A surface crowded with arginine and lysine, interrupted by tyrosines and an aspartate, asks a binder to accommodate flexible charged side chains and aromatic rings at once. Here that surface belongs to a MerR family transcriptional regulator from Bacillales, possibly a single domain of it. All structures and effects described below come from computational assessment of the interface, with no experimental measurement.

Target sequence: MSRLYTISEAAQLTGVSADTLRYYEKIGLLDSPQRGAGAARMYSEPDIRSIQFLILLRNTRMPLKQMEAYVQKYAHKDHEGCYQLLDEHRIRIEQQLEELNETLRIVRYKLEHYQEIKDGKRKDY

Starting 64-residue minibinder: NRDDEPERSWILAARIAREYGLSEDDADDLAEEIVQEFYENGDDFDIEELVEIVRRVARRRAAQ

Predicted complex (target, then binder):
């Protein structure tokens, strides 16, 4: 039998607040966990792993509607649908990386030529 | 309307409701009711209006 965690322990393990965990449950991103004494929420290790994955998707800016769709397809074993949603998110991540690289190139130019630009000896970017 | 704006509003509403003495489950229910209706109307977001509504409803329910 796996260990059960309180909502405070689950929050610590996943890096989000207890309020966020209850919100995800209310909107259907998470299944309702088991209830212990006093109707306290109790999370299993599989519950923790599911939360951790959702947080990864959220931190990479996956829209909540896509996360909801992913959870529904996963529950119904729609592996092709899950793949499609993750592939779409991959493309979104790659686009953000390209934008960051462009900005980094500009910043590097300004840093490399900083004194010359300040002195009016080189064009600013 | 950012994607995470309803989440922040929900959390704020639930916290306010708990400050008025509602149970965790009752506060979460209140937050969902108010935030869902607030965003379904599709009008401009007004956090001060949301807070006023939450306080009024939470005070009434806590007195019951």
């Amino acid at each position: 039998m796996s260990r059960l965690y309180t909502i405070s322990e689950a929050a610590q393990l996943t890096g989000v607040s207890a309020d966020t965990l209850r919100y995800y449950e209310k909107i259907g991103l998470l299944d309702s966990p088991q209830r212990g004494a006093g109707a306290a929420r109790m999370y299993s290790e599989p519950d923790i792993r599911s939360i951790q994955f959702l947080i990864l998707l959220r931190n990479t800016r996956m829209p909540l509607k896509q996360m909801e769709a992913y959870v529904q397809k996963y529950a119904h074993k729609d592996h092709e649908g899950c793949y499609q949603l993750l592939d779409e998110h991959r493309i979104r991540i790659e686009q953000q990386l390209e934008e960051l690289n462009e900005t980094l190139r500009i910043v590097r130019y300004k840093l490399e030529h900083y004194q010359e630009i300040k002195d009016g000896k080189r064009k600013d970017y | 309307n950012r994607d995470d704006e309803p989440e922040r509003s929900w959390i704020l509403a639930a916290r306010i409701a708990r400050e008025y003495g509602l149970s965790e489950d009752d506060a979460d229910d209140l937050a969902e009711e108010i935030v869902q209706e607030f965003y379904e109307n599709g009008d401009d977001f007004d956090i001060e209006e949301l807070v006023e509504i939450v306080r009024r409803v939470a005070r009434r329910r806590a007195a019951q």

On the binder's first helix, Asp3 meets target Arg58 and Leu64, Glu7 and Trp10 lie against target Tyr23, and Ile11 and Arg15 meet target Asp19. The second helix turns acidic side chains toward target Arg22, Lys26, Arg35 and Arg41. Each trial makes swaps in the best binder so far, called the parent sequence, and is compared with it.

Trial 1 swaps glutamate 7 to aspartate and tryptophan 10 to tyrosine, and predicted binding is much weaker. In the parent, Glu7 hydrogen-bonds to target Thr20, rests on Tyr23 and pairs with Arg58, while Trp10 covers target Arg22, Tyr23 and Lys26. Smaller side chains may not span these distances, but the variant cannot be placed reliably.

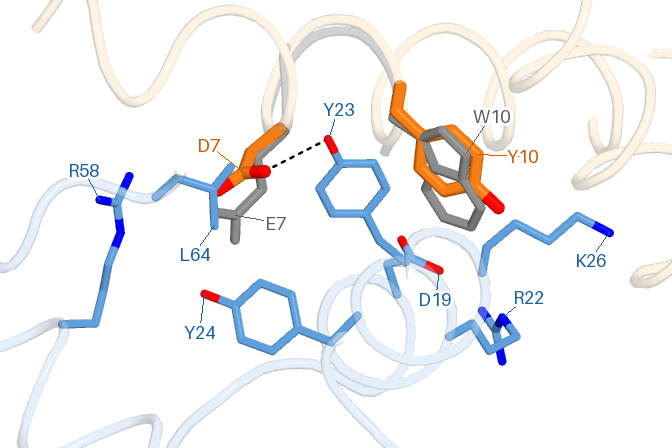
Glutamate 7 to aspartate and tryptophan 10 to tyrosine near target Arg22, Tyr23, Lys26 and Arg58, with old side chains gray, new ones orange and target residues blue. Each close-up shows one of several predicted models, with close polar atoms joined by dashes; the text follows the consensus of the predictions, so the two can differ.

Trial 2 changes arginine 15 to glutamine, glutamate 24 to alanine and aspartate 25 to methionine, which is predicted to weaken binding greatly. The original residues form salt bridges with the target: Arg15 to Asp19, Glu24 to Arg22 and Arg41, and Asp25 to Arg35 and Arg41. Their neutral replacements cannot do so, and no dependable bound arrangement emerges.

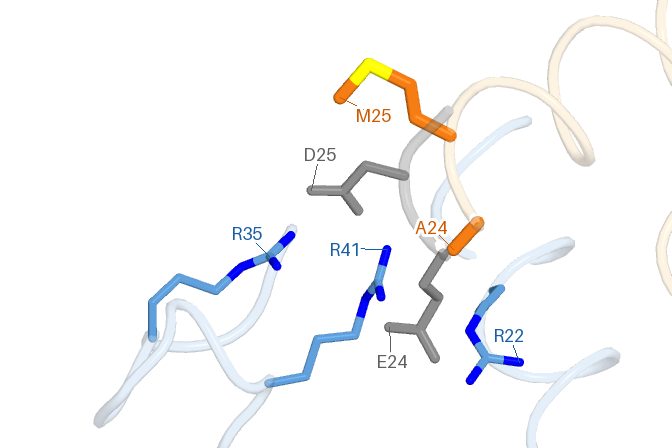
Glutamate 24 to alanine and aspartate 25 to methionine, with target Arg22, Arg35 and Arg41.

In trial 3, glutamate 32 to isoleucine and glutamine 36 to arginine are predicted to strengthen binding. Where Glu32 lies against target Lys26 alone, Ile32 also reaches Tyr23, and binder Glu7 gains packing against target Thr20. Neither residue at position 36 holds a steady contact. A branched hydrocarbon plausibly suits the tyrosine ring and the lysine's carbon chain, although neither swap is tested alone. Both enter the parent sequence.

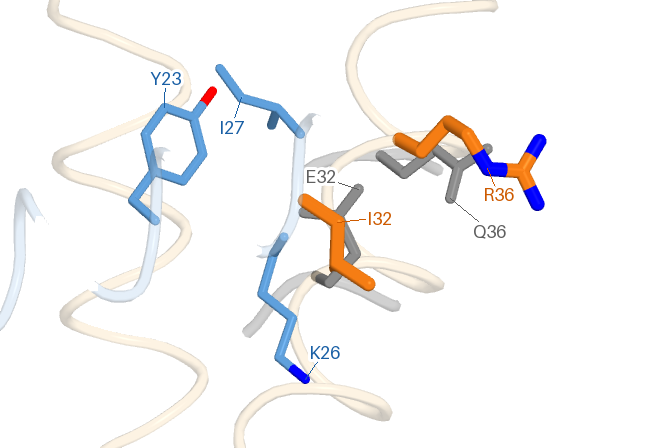
Glutamate 32 to isoleucine and glutamine 36 to arginine, with target Tyr23, Lys26 and Ile27.

Trial 4 swaps glutamate 24 to leucine and aspartate 25 to valine, giving much weaker predicted binding. The variant has no trustworthy placement. Removing both carboxylates may leave too little negative charge opposite their former partners, target Arg22, Arg35 and Arg41.

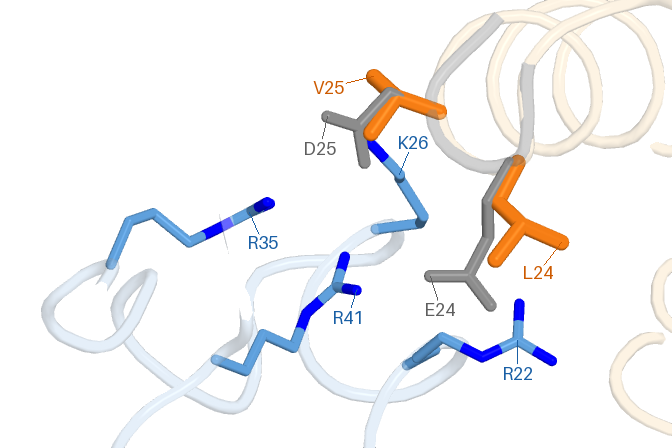
Glutamate 24 to leucine and aspartate 25 to valine, overlaid on the parent's pose beside target Arg22, Lys26, Arg35 and Arg41.

Trial 5 combines isoleucine 11 to leucine, arginine 15 to lysine and glutamate 24 to asparagine, and predicted binding is far weaker. Leu11 preserves the packing against target Asp19, but Lys15 loses what is only a glancing contact in this parent. Asn24 gives up the bridges to target Arg22 and Arg41 and the packing on Arg22, a combined loss that may contribute.

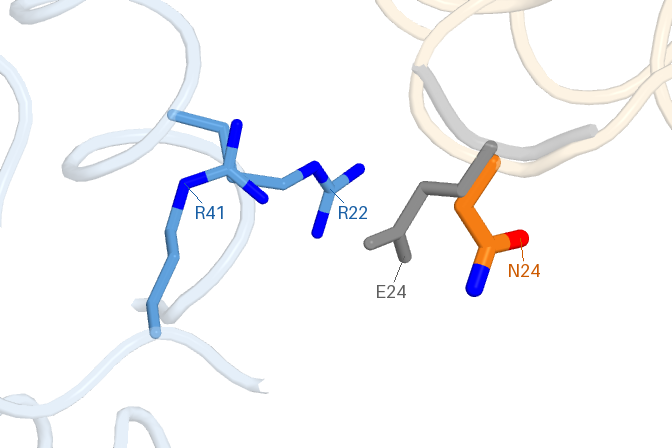
Glutamate 24 to asparagine, with target Arg22 and Arg41.

In trial 6, aspartate 3 to glutamate, arginine 15 to phenylalanine and aspartate 29 to glycine are predicted to weaken binding sharply. Glu3 keeps the hydrogen bond to the backbone of target Leu64 but trades the Arg58 salt bridge for packing on Pro63. Phe15 finds no steady partner, and Gly29 loses the bridge to target Lys26. Glycine may also destabilize the second helix.

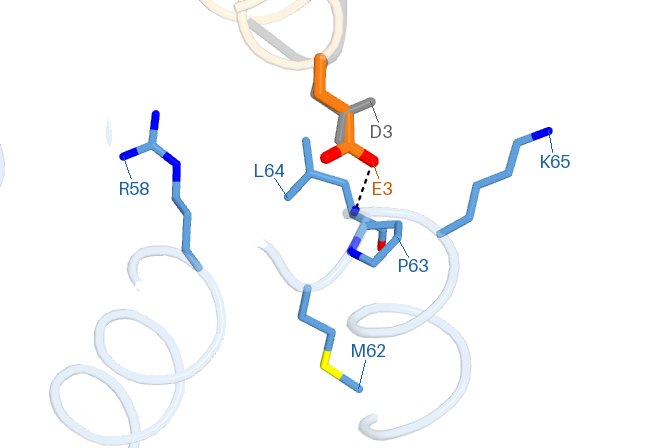
Aspartate 3 to glutamate, with target Arg58, Pro63 and Leu64.

Trial 7 makes three swaps, arginine 18 to lysine, glutamate 24 to valine and aspartate 28 to glutamate, and predicted binding is much weaker. Lys18 avoids the close approach of Arg18 to the like charge of target Arg22, and Glu28 adds bridges to target Lys26 and Arg41. However, Val24 makes no lasting contact, and binder Asp25 loses its bridge to Arg41. The longer acid may compete with its neighbor for that arginine.

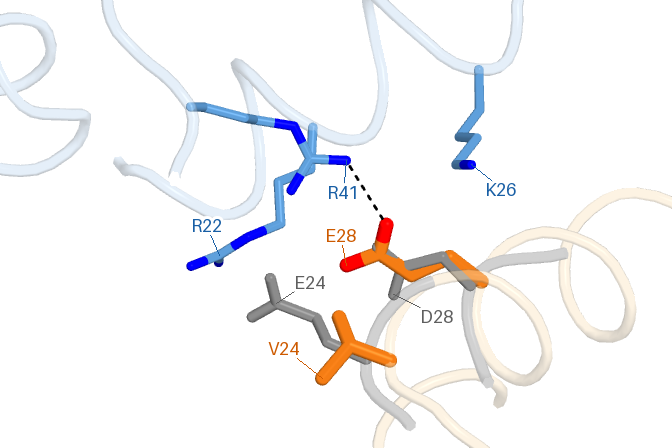
Aspartate 28 to glutamate and glutamate 24 to valine, with target Arg22, Lys26 and Arg41.

Trial 8, glutamate 7 to asparagine with arginine 18 to methionine, is predicted to weaken binding greatly. Asn7 still rests on target Tyr23 but lacks the hydrogen bond to Thr20, and binder Asp3 loses its bond to the target's Leu64 backbone. Met18 just brushes target Arg22, so any relief of repulsion appears insufficient to compensate.

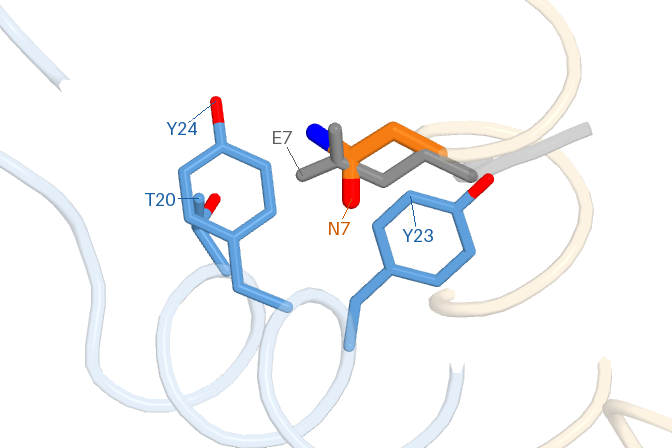
Glutamate 7 to asparagine, with target Thr20, Tyr23 and Tyr24.

Trial 9 swaps aspartate 3 to phenylalanine, isoleucine 11 to histidine and glutamate 24 to glutamine; predicted binding is far weaker. The swaps remove acids that pair with target Arg58, Arg22 and Arg41 and replace the aliphatic group against Asp19. The modelled complex is too uncertain to show what the new residues do.

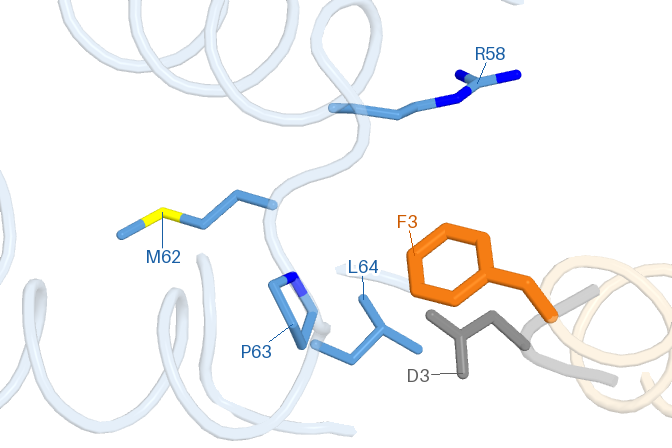
Aspartate 3 to phenylalanine, with target Arg58, Pro63 and Leu64.

In trial 10, glutamate 7 to valine, isoleucine 11 to alanine and arginine 18 to leucine give much weaker predicted binding. Val7, Ala11 and Trp10 all touch target Asp19, while Leu18 has no stable partner. The hydrogen bonds to target Thr20 and Leu64 disappear, as does the packing of binder Glu24 on target Arg22. Nonpolar contact around an aspartate seems a poor substitute.

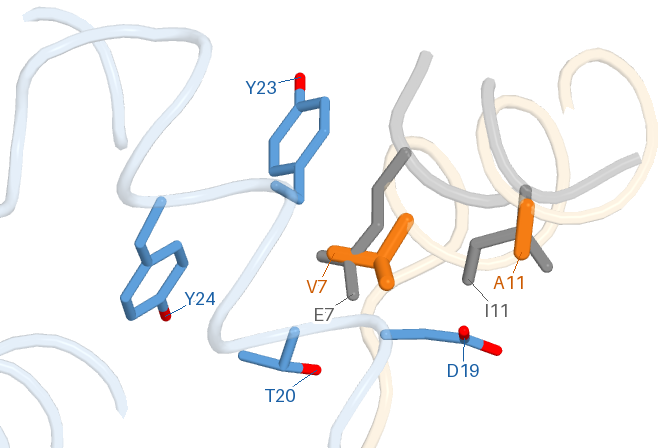
Glutamate 7 to valine and isoleucine 11 to alanine, with target Asp19, Thr20 and Tyr23.

Trial 11 combines proline 6 to methionine, glutamate 24 to isoleucine and glutamate 49 to aspartate, and predicted binding is stronger. Ile24 keeps the packing on target Arg22 but forfeits the salt bridges, while binder Asp25 and Asp28 pair with the nearby arginines. Met6, like the proline, only grazes target Tyr23, and position 49 has no steady contact before or after. The contacts do not explain the gain, though replacing proline could steady the first helix. All three swaps join the parent sequence, in which binder Asp4 takes over the bridge to target Arg58 from Asp3.

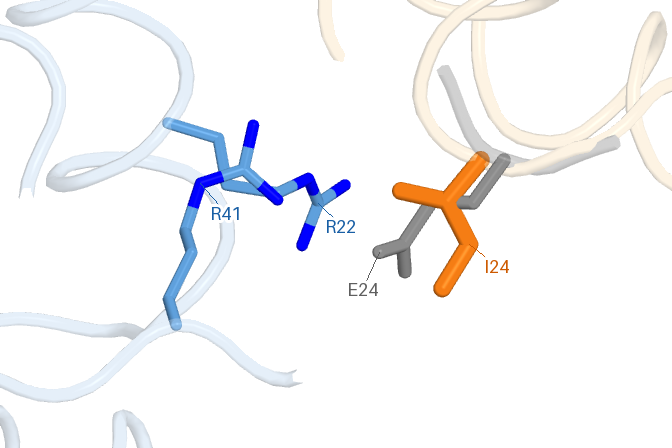
Glutamate 24 to isoleucine, with target Arg22 and Arg41.

Trial 12 changes aspartate 3 to valine, isoleucine 11 to histidine and aspartate 25 to glutamate, which is predicted to weaken binding severely. In the parent, these positions engage target Leu64, Asp19 and the Arg35–Arg41 pair, respectively. A valine side chain cannot accept a backbone hydrogen bond, but without a reliable model of the complex the cause remains open.

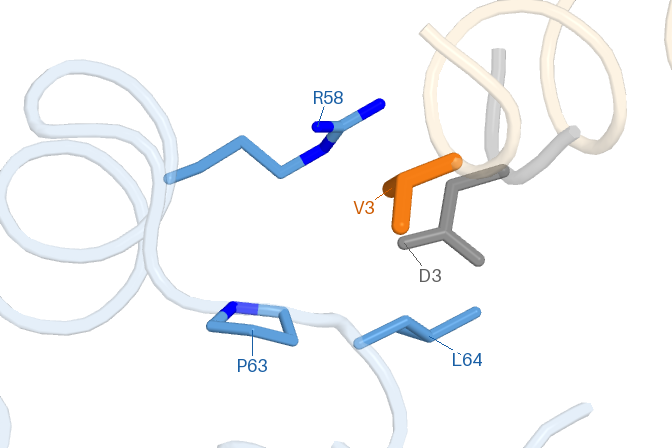
Aspartate 3 to valine, with target Arg58, Pro63 and Leu64.

Trial 13 swaps glutamate 7 to lysine, isoleucine 24 to phenylalanine and arginine 36 to glutamine, and predicted binding is much weaker. Lys7 retains the contacts with target Thr20 and Tyr23 but brings positive charge to an already basic surface, which may be costly. Phe24 loses the packing on target Arg22, and Gln36 skims target Ile27 but no longer Lys26.

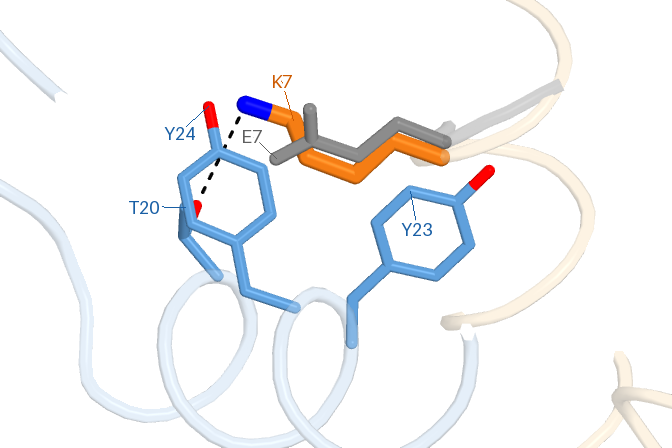
Glutamate 7 to lysine, with target Thr20, Tyr23 and Tyr24.

In trial 14, tryptophan 10 to tyrosine, isoleucine 32 to serine and aspartate 46 to serine are predicted to weaken binding greatly. Trp10 lies on target Arg22 and Tyr23, whereas Tyr10 lies on Tyr23 and Lys26. Ser32 still meets target Lys26, and loop position 46 stays out of contact. Binder Arg18 gains a bridge to target Asp19, but the reduced nonpolar surface at positions 10 and 32 may outweigh it.

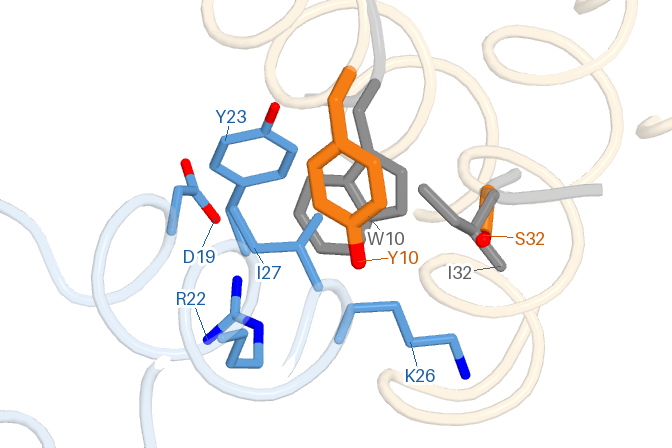
Tryptophan 10 to tyrosine and isoleucine 32 to serine, with target Arg22, Tyr23 and Lys26.

Trial 15 pairs aspartate 29 to lysine with arginine 36 to glutamine, giving far weaker predicted binding. The salt bridge from Asp29 to target Lys26 becomes a faint contact between like charges. Gln36 loses only marginal contacts with target Lys26 and Ile27, so charge reversal is a plausible cause, though it is not isolated.

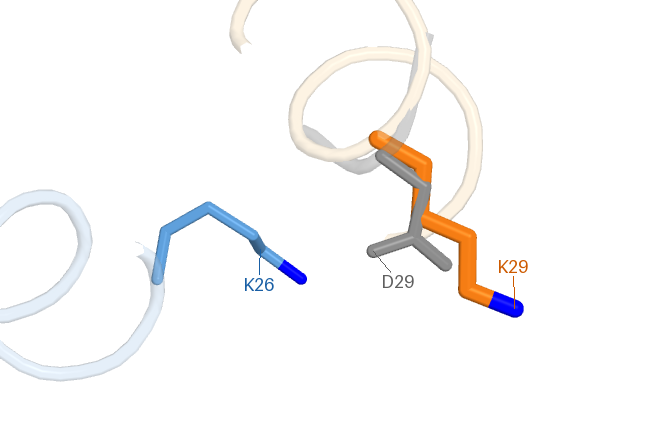
Aspartate 29 to lysine, with target Lys26.

Trial 16 swaps aspartate 3 to glutamate, aspartate 4 to asparagine and aspartate 28 to asparagine; predicted binding is much weaker. The acid beside target Leu64 grows longer, and amides replace the charges paired with target Arg58, Arg22 and Arg41. Similar shape may not make up for lost charge, although the variant's position on the target is unresolved.

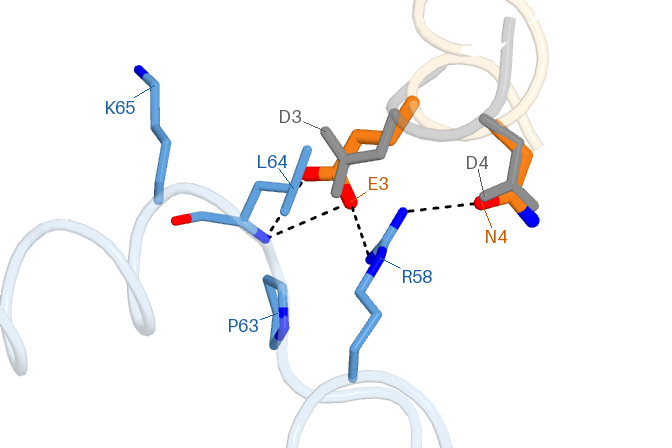
Aspartate 3 to glutamate and aspartate 4 to asparagine, with target Arg58, Pro63 and Leu64.

Trial 17, arginine 18 to glutamate with aspartate 25 to glutamate, is predicted to weaken binding. Glu18 removes the like charge near target Arg22 without forming a bridge, and Glu25 keeps the bridges to target Arg35 and Arg41. These contacts leave the decline unexplained.

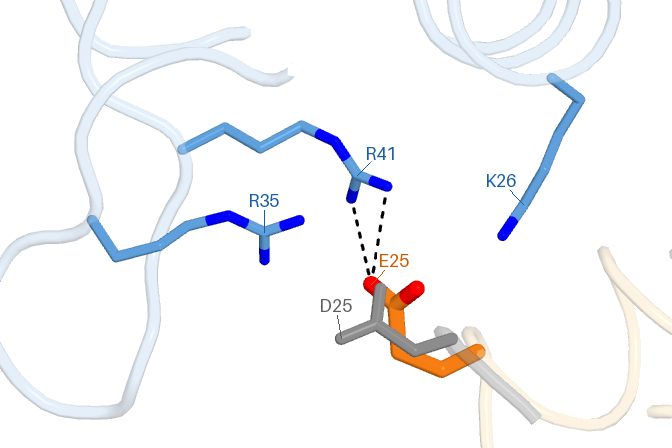
Aspartate 25 to glutamate, with target Lys26, Arg35 and Arg41.

Trial 18 changes glutamate 7 to leucine and aspartate 25 to glutamine, and predicted binding is far weaker. Leu7 stays against target Tyr23 without bonding to Thr20. Gln25 loses the bridges to target Arg35 and Arg41 and merely grazes Lys26. Binder Ile32 gains contact with target Tyr23, while Ile24 leaves target Arg22. The lost polar interactions probably matter more than this shift in packing.

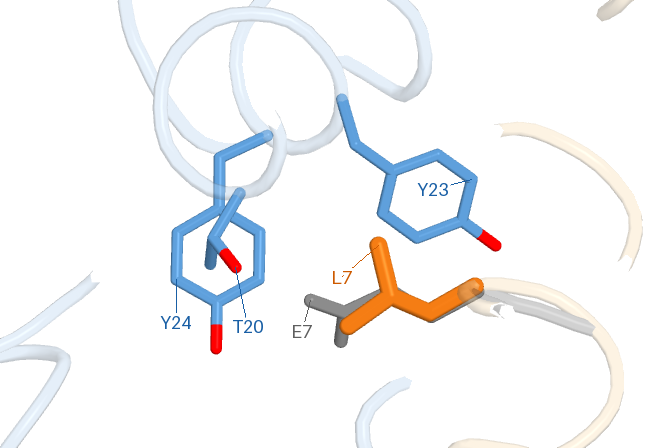
Glutamate 7 to leucine, with target Thr20, Tyr23 and Tyr24.

The best design overall comes from trial 11, and its predicted binding is much stronger than that of the starting binder, with a confidently modelled interface. It carries Ile32 and Arg36 from trial 3, together with Met6, Ile24 and Asp49.

Final sequence: NRDDEMERSWILAARIAREYGLSIDDADDLAIEIVREFYENGDDFDIEDLVEIVRRVARRRAAQ

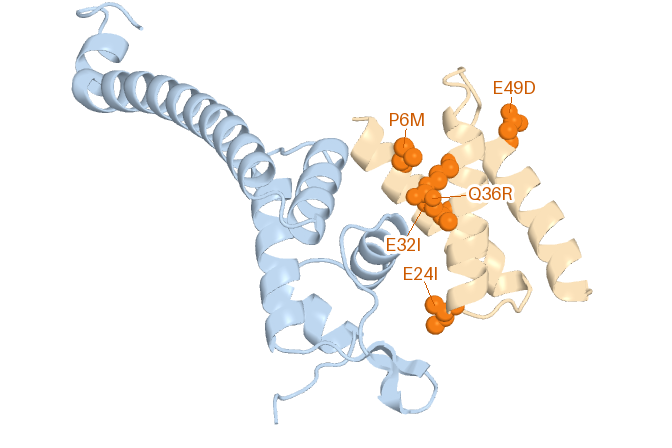
The whole final complex, with the target pale blue, the binder pale orange and side chains that differ from the start as orange spheres.

For this target, the predictions favor acidic side chains around a compact nonpolar patch. On the binder's first helix, Asp3 bonds to the target's Leu64 backbone, Asp4 pairs with target Arg58, Glu7 engages target Thr20 and Tyr23, and Ile11 and Arg15 meet target Asp19. On the second, aspartates 25, 28 and 29 pair with target Arg22, Lys26, Arg35 and Arg41. The large ring of Trp10 and the isoleucines at 24 and 32 supply packing against target Arg22, Tyr23 and Lys26, and position 24 can do without its charge in a design that keeps the neighboring aspartates. Because every swap comes with others, preferences at single positions remain inferences. With that limit, the predictions disfavor shrinking Trp10, replacing Asp3 or Glu7, and neutralizing, reversing or lengthening the interface aspartates of the second helix.